# Editing a nanobody against an Imm33 domain protein

The target is a bacterial Imm33 domain-containing immunity protein. Its site combines aromatic strand residues with an acidic helix and loops. Every structure and binding outcome here is computed, and none is measured.

Target sequence: MPKTFFRDASTFRPIAVGYGSCIATDRITVDGAKVGYLYRETPDSPSDSGWRFFAGDESDEYVENPGNFELYDVNTIANYDPLIASCLEASPGSAFLRVDGKFVREKSERPDN

Starting nanobody: QVQLVESGGGMVQPGGSLRLSCAASGFPFRFFAMSWVRRAPGKGPEWVSTIIQGGAIKYYADSVKGRFTISRDNAKNTLYLQMNSLKPEDTALYYCARQKAFSYGIDGIDYWGQGTQVTVSS

Structure prediction before any mutation:
């Protein structure tokens, strides 16, 4: 069954062009949730930005099902949530959490105790 | 920064058991398939086992099926490998590994831990 996307692609603007492709869950593009988590893995190909976008509320069962994801241009996800543009220059291995309307870098190291 | 820290290795007699742990931090652990990979002396890396994000599906190399059990605790950001009926050929440095999105096997690994040594000898 084809997916019904939350936003009409004819309304998209050039917010984050030239970053390449990414993966995002349907929570964002079908259900209209804002991005709550994003992380950058080592790109799979020259066209892949390495960025992976989640609403953050996806259950474990949701995220293990590939049918709940699609490939997009990064600019597409930026049209769903323009705030992600503030993160896009971060290197592979970076991850961000939305806290109080802003993205904060997830800690790279656990505090003791 | 992605961190994977293995523990639980040691020396054990053939037929013994060990449980390896991998503490994960710096990424949303529950969003990733995770693997164990081992490197025996003088050999290249050998994939051992993979567990998908929610743990519904587990894959094992033929050499360890029925003896090893992979598991994860997403609330504790921890990956485990229960190793039973250990054999001398299981002697290796065991690595915790994070898989890229929907990319499996050694070629799909983007981050490795430091490894924990398992030695099986009489």
């Amino acid at each position: 069954m084809p997916k019904t996307f939350f936003r009409d692609a004819s309304t998209f603007r050039p917010i984050a062009v030239g970053y390449g492709s990414c993966i995002a869950t349907d929570r964002i593009t079908v259900d209209g949730a804002k991005v709550g988590y994003l992380y950058r893995e080592t790109p799979d190909s020259p066209s892949d930005s390495g960025w992976r976008f989640f609403a953050g509320d996806e259950s474990d069962e949701y995220v293990e099902n590939p049918g709940n994801f699609e490939l997009y241009d990064v600019n597409t996800i930026a049209n769903y949530d323009p705030l992600i543009a503030s993160c896009l220059e971060a290197s592979p291995g970076s991850a961000f959490l939305r806290v109080d309307g802003k993205f904060v870098r997830e800690k790279s190291e656990r505090p003791d105790n | 920064q992605v961190q994977l820290v293995e523990s639980g290795g040691g020396m054990v007699q053939p037929g013994g058991s060990l449980r390896l742990s991998c503490a994960a931090s710096g990424f949303p652990f529950r969003f990733f398939a995770m693997s164990w990979v081992r490197r025996a002396p003088g050999k290249g890396p050998e994939w051992v086992s993979t567990i998908i994000q929610g743990g519904a599906i587990k894959y094992y190399a033929d050499s360890v099926k029925g003896r090893f059990t992979i598991s994860r605790d997403n609330a504790k950001n921890t990956l485990y490998l229960q190793m039973n009926s250990l054999k001398p050929e299981d002697t290796a440095l065991y690595y915790c590994a994070r898989q890229k999105a929907f990319s499996y096997g050694i070629d799909g690994i983007d981050y490795w831990g430091q490894g924990t040594q398992v030695t099986v000898s009489s």

Numbering runs sequentially along each chain, without an antibody scheme. Each mutant is compared with its parent, the best design so far.

## P28→S, G54→A, I106→L

Do these edits make the binder less effective?

Result: No, it is predicted to be far more effective, and becomes the parent. In CDR1, S28 keeps proline's packing against target Y37 and adds backbone and side-chain hydrogen bonds to target E106. In CDR2, A54 retains a backbone bond to target E64 and adds packing against D60, E61 and E64 on that helix. Binder residue 106 makes no lasting contact either way. Both S28 and A54 plausibly contribute.

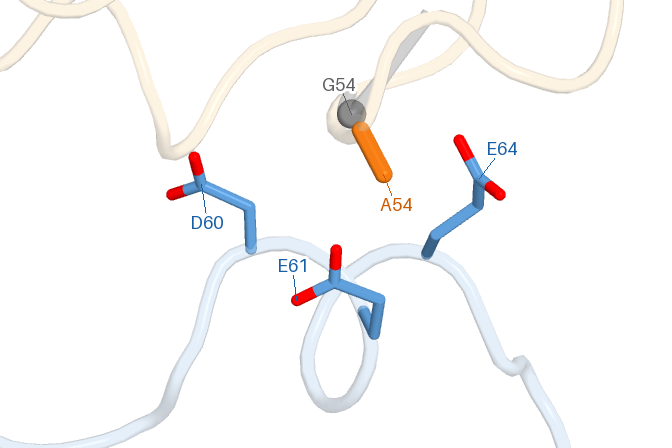
G54→A beside target D60, E61 and E64, with the old residue gray, the new orange and the target blue. The close-ups each come from a single predicted structure, whose polar contacts are dashed; the text goes by what most predictions agree on, which may be fewer bonds.

## G26→Q, F32→I, A101→N

Is this set positive, negative or null for affinity?

Result: Negative, the prediction suggests. Binder residue 26 still only grazes the target, 32 still meets target Y39, and 101 keeps its backbone bond to target E41. New contacts appear elsewhere, leaving the loss unexplained.

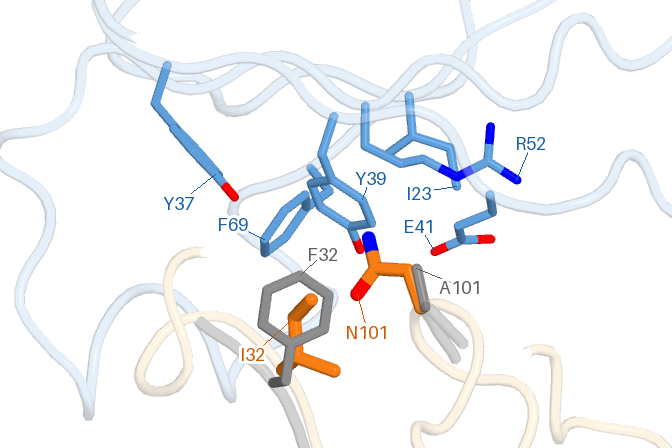
A101→N and F32→I near target Y37, Y39 and E41.

## I52→L, Y104→H, D110→S

Is this mutant a gain or a loss for binding?

Result: A predicted gain, and it becomes the parent. Binder S110 removes a CDR3 negative charge near target E41, plausibly easing repulsion. Binder L52 rests against target E64 as isoleucine does, and neither residue at 104 holds a contact. The pose shifts and binder R30 loses a bond to target G56's backbone, so the cause is uncertain.

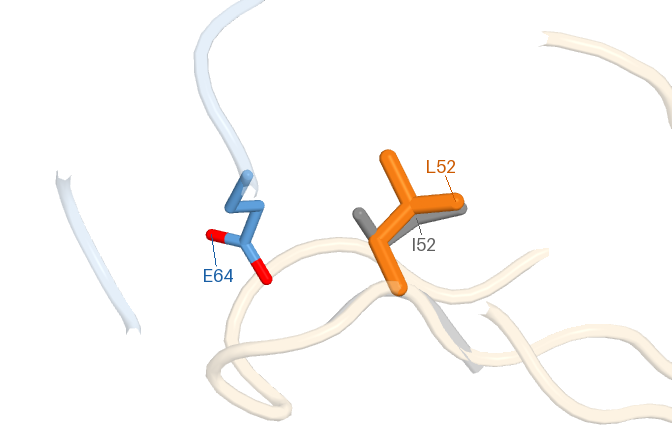
I52→L beside target E64.

## I57→P

How does this edit change binding?

Result: It erodes predicted binding. Both residues at this CDR2 position lie against target E64, but the pose moves. Proline's constrained backbone may suit the loop poorly.

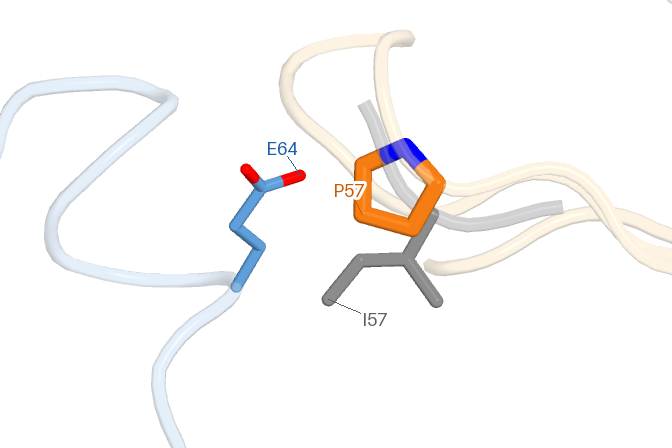
I57→P beside target E64.

## S28→P, I57→R, F102→Y

What happens to binding in this mutant?

Result: It is expected to go down. Binder P28 forfeits both hydrogen bonds to target E106, and binder R57 only brushes target E64. In CDR3, Y102 trades packing against target P66 for a bond to target V63's backbone. These losses apparently outweigh the contacts gained in the shifted pose.

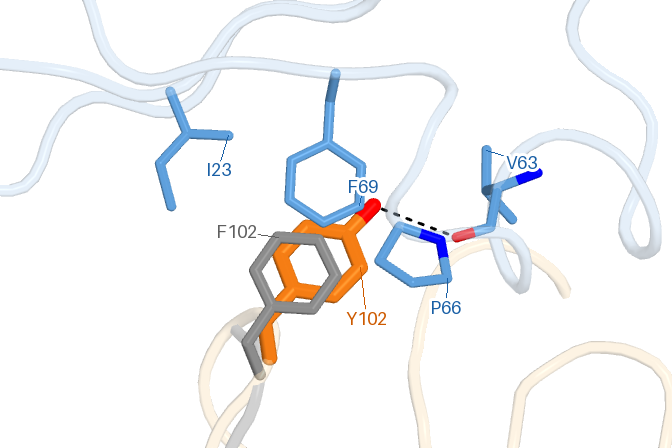
F102→Y among target I23, V63, P66 and F69.

## G26→D, S28→G, I57→V

Is this mutant a stronger or weaker binder than the parent?

Result: Weaker, as modelled. Binder G28 keeps the backbone bond to target E106 but loses the side-chain bond and the packing against target Y37. The shorter V57 scarcely reaches target E64, while binder residue 26 stays peripheral. The pose shifts, and either trimmed side chain could be responsible.

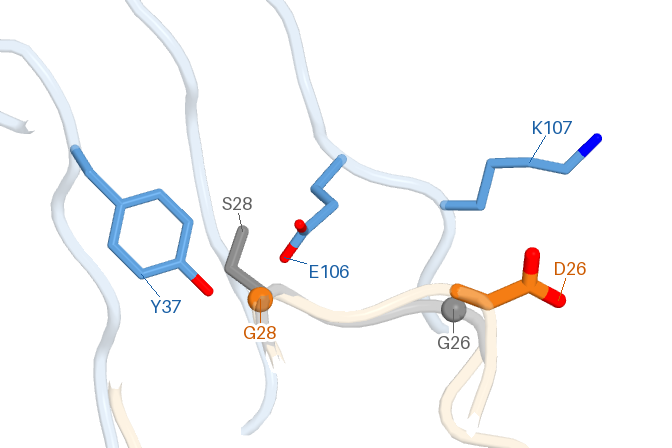
G26→D and S28→G near target Y37, E106 and K107.

## K100→T

Does this edit make the binder less effective?

Result: No, it is predicted to be about equally effective, and the parent stays. Threonine at this CDR3 position still meets target E41 in a shifted pose, but lacks lysine's salt bridge to target D44 and bond to target T42's backbone. Those polar contacts may offer little net benefit, perhaps because water competes for them.

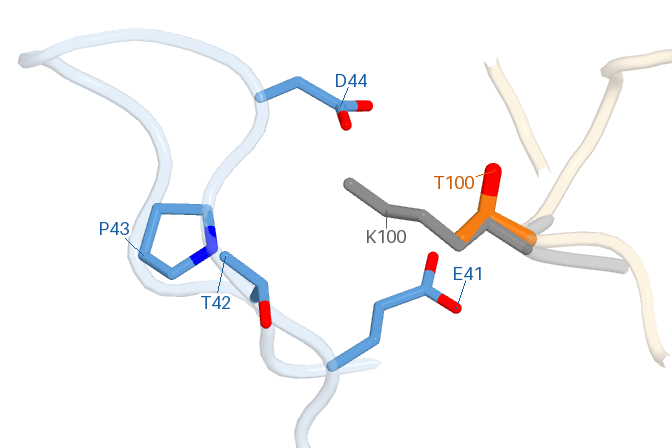
K100→T beside target E41, T42, P43 and D44.

## S28→P, Q53→R, I57→R

Are these edits positive, negative or null for affinity?

Result: Strongly negative in the prediction, with no reliable pose. In the parent, S28 bonds to target E106, Q53 lies against target V63 and E64, and I57 also meets that glutamate. Arginines complement the helix's charge but may be too bulky here.

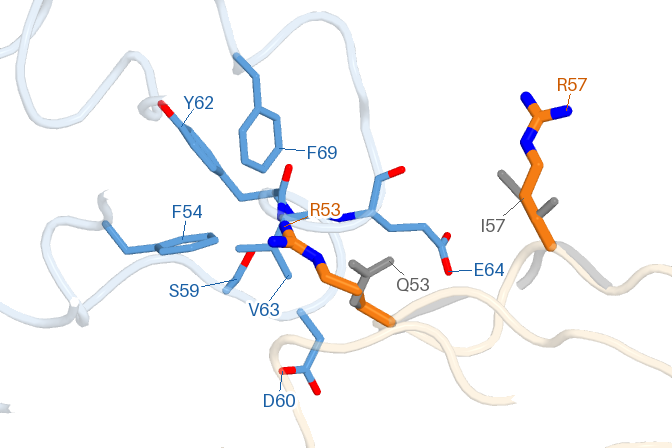
Q53→R and I57→R laid onto the parent's pose, near target D60, V63 and E64.

## F31→R

Would you call this edit a gain or a loss for binding?

Result: A large predicted loss, leaving the binder's placement uncertain. The parent's F31, in CDR1, nestles against target Y37, F54, G56 and V63. This largely nonpolar patch probably suits an aromatic ring much better than a charged group.

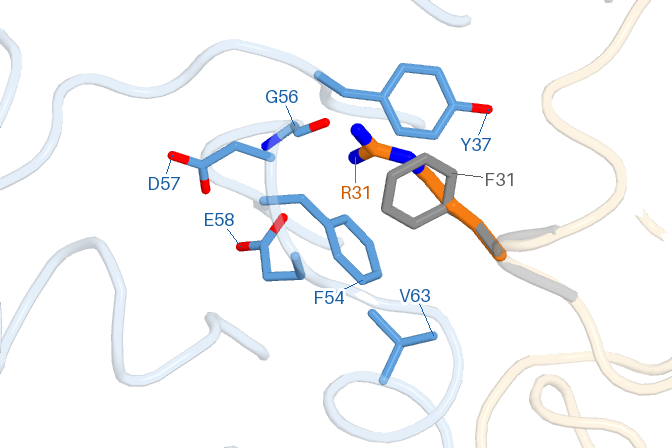
F31→R laid onto the parent's pose, near target Y37, F54, G56 and V63.

## S28→W, F32→M, Q53→R

How do these edits change binding?

Result: They sharply erode predicted binding, and no dependable pose emerges. They replace the binder's hydroxyl at target E106, its ring at target Y39 and its glutamine against the target helix. Their separate effects cannot be told apart.

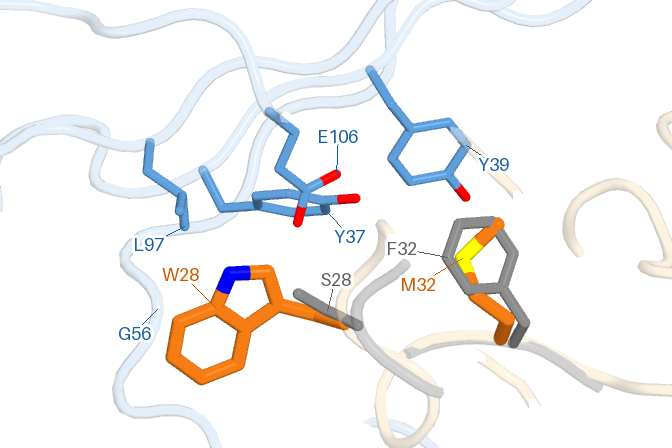
S28→W and F32→M near target Y37, Y39 and E106.

## F27→Y

What happens to binding with this edit?

Result: It is expected to go up, and this mutant becomes the parent. Either ring at this CDR1 position only skims target E106. The pose shifts, but the contacts do not explain the gain.

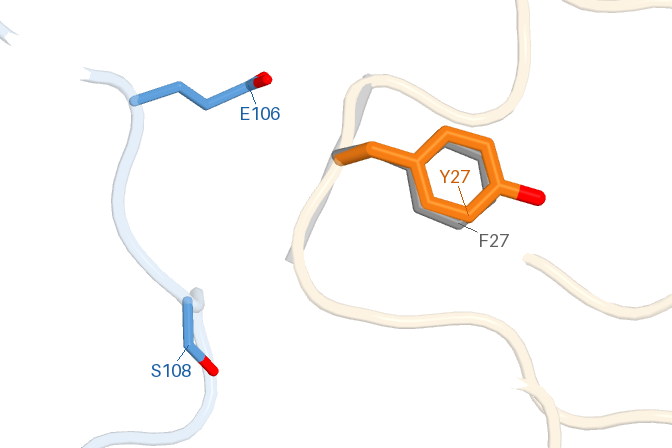
F27→Y near target E106 and S108.

## F32→I

Does this mutant bind more strongly or more weakly than the parent?

Result: Much more weakly, by prediction. Binder residue 32 still touches target Y39, and binder K100 even adds packing against target T42. The contacts alone do not account for the drop, though a flat ring may fit that tyrosine or support CDR1 better than a branched chain.

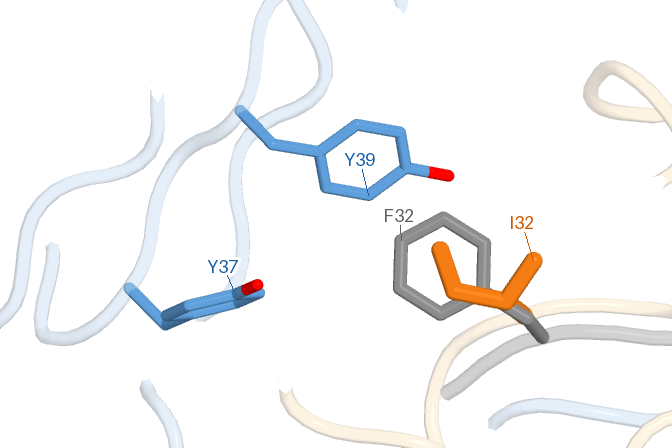
F32→I beside target Y37 and Y39.

## R30→L, I57→K, F102→V

Do these edits render the binder less effective?

Result: Yes, far less effective as modelled, with no trustworthy pose. Leucine cannot reproduce binder R30's salt bridge to target D60 or its bond to target E58's backbone. Valine offers less surface than binder F102 to target I23, P66 and F69, and lysine replaces the isoleucine against target E64. Any of these could matter.

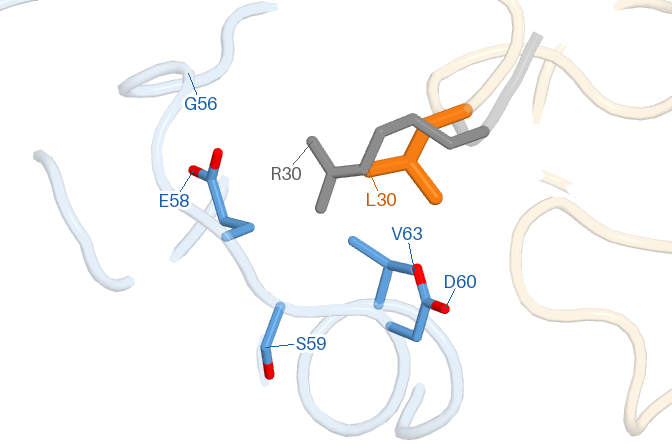
R30→L near target E58 and D60.

## S28→D, F31→H, Q53→R

Would you rate this set positive, negative or null for affinity?

Result: Strongly negative as computed, and the pose is unresolved. Aspartate may repel target E106, serine's bonding partner, while histidine brings polarity to the patch around target F54. Binder Q53's packing on the helix may also suffer.

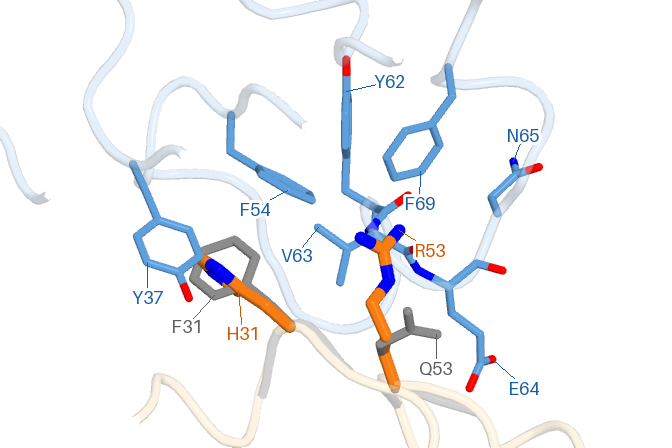
F31→H and Q53→R laid onto the parent's pose, near target Y37, F54, V63 and E64.

## S28→P, A54→G, F102→Y

Is this combination a gain or a loss for binding?

Result: A large predicted loss, without a credible pose. Two edits restore starting residues, removing the hydroxyl that bonds to target E106 and the methyl against the target helix. The third adds a hydroxyl to the ring facing target I23, P66 and F69. The cost may be shared.

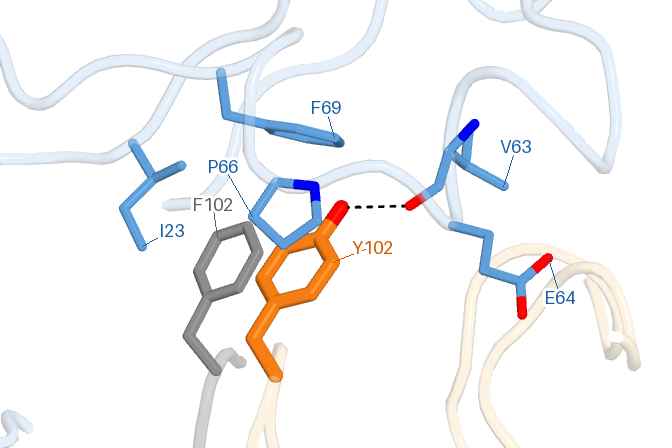
F102→Y near target I23, V63, P66 and F69.

## R30→H, F31→R, I57→E

How does this set change binding?

Result: It severely erodes predicted binding, and the binder cannot be placed reliably. F31→R, very damaging alone in an earlier parent, may suffice. Histidine also probably gives up the salt bridge to target D60, and glutamate may repel target E64.

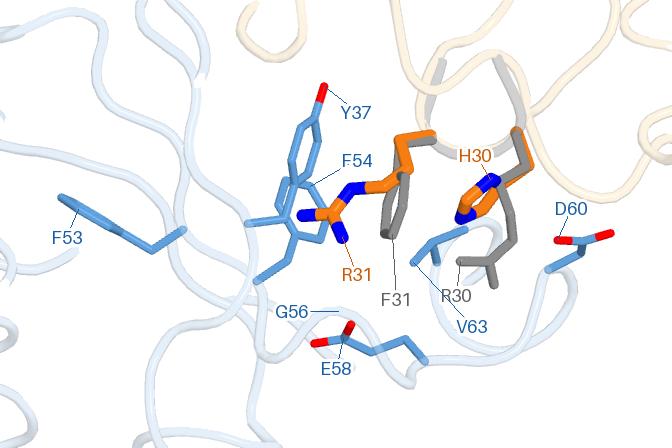
F31→R and R30→H laid onto the parent's pose, near target Y37, F54, E58 and D60.

## What this target wants

The best design is the F27→Y mutant, which also carries P28→S, I52→L, G54→A, Y104→H, I106→L and D110→S. It is predicted to bind far better than the start, with a confidently modelled interface.

Final sequence: QVQLVESGGGMVQPGGSLRLSCAASGYSFRFFAMSWVRRAPGKGPEWVSTILQAGAIKYYADSVKGRFTISRDNAKNTLYLQMNSLKPEDTALYYCARQKAFSHGLDGISYWGQGTQVTVSS

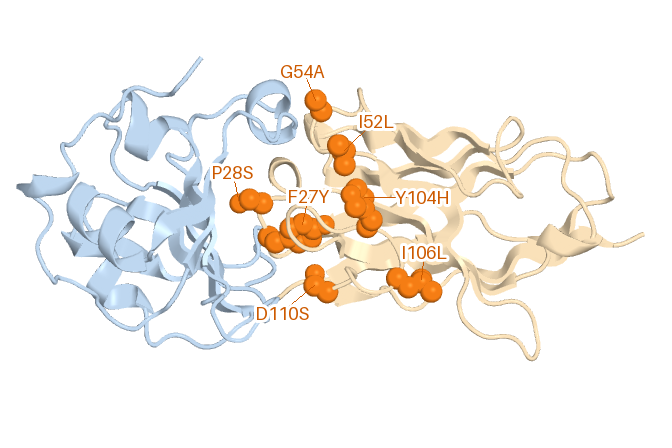
The final complex, with the target pale blue, the binder pale orange and changed side chains as orange spheres.

In CDR1, the predictions most clearly favor phenylalanines at 31 and 32, facing target Y37, F54 and Y39. They also prefer tyrosine at 27, for unclear reasons. Combined edits support serine at 28 for bonding to target E106, and arginine at 30 for pairing with target D60.

In CDR2, they favor uncharged side chains against the acidic helix: L52, Q53, A54 and I57, with backbone bonds from residues 54 to 56 to target E64. In CDR3, the preferred design sets F102 against target I23, P66 and F69 and has a neutral residue at 110, while binder K100's salt bridge appears dispensable.

The predictions argue against arginine at binder position 31, isoleucine at 32 and proline at 57. Arginine at 53 and charged residues at 57 also fare poorly, though only tested alongside other edits. Despite the site's acidity, close packing and well-placed hydrogen bonds seem to matter more than added positive charge.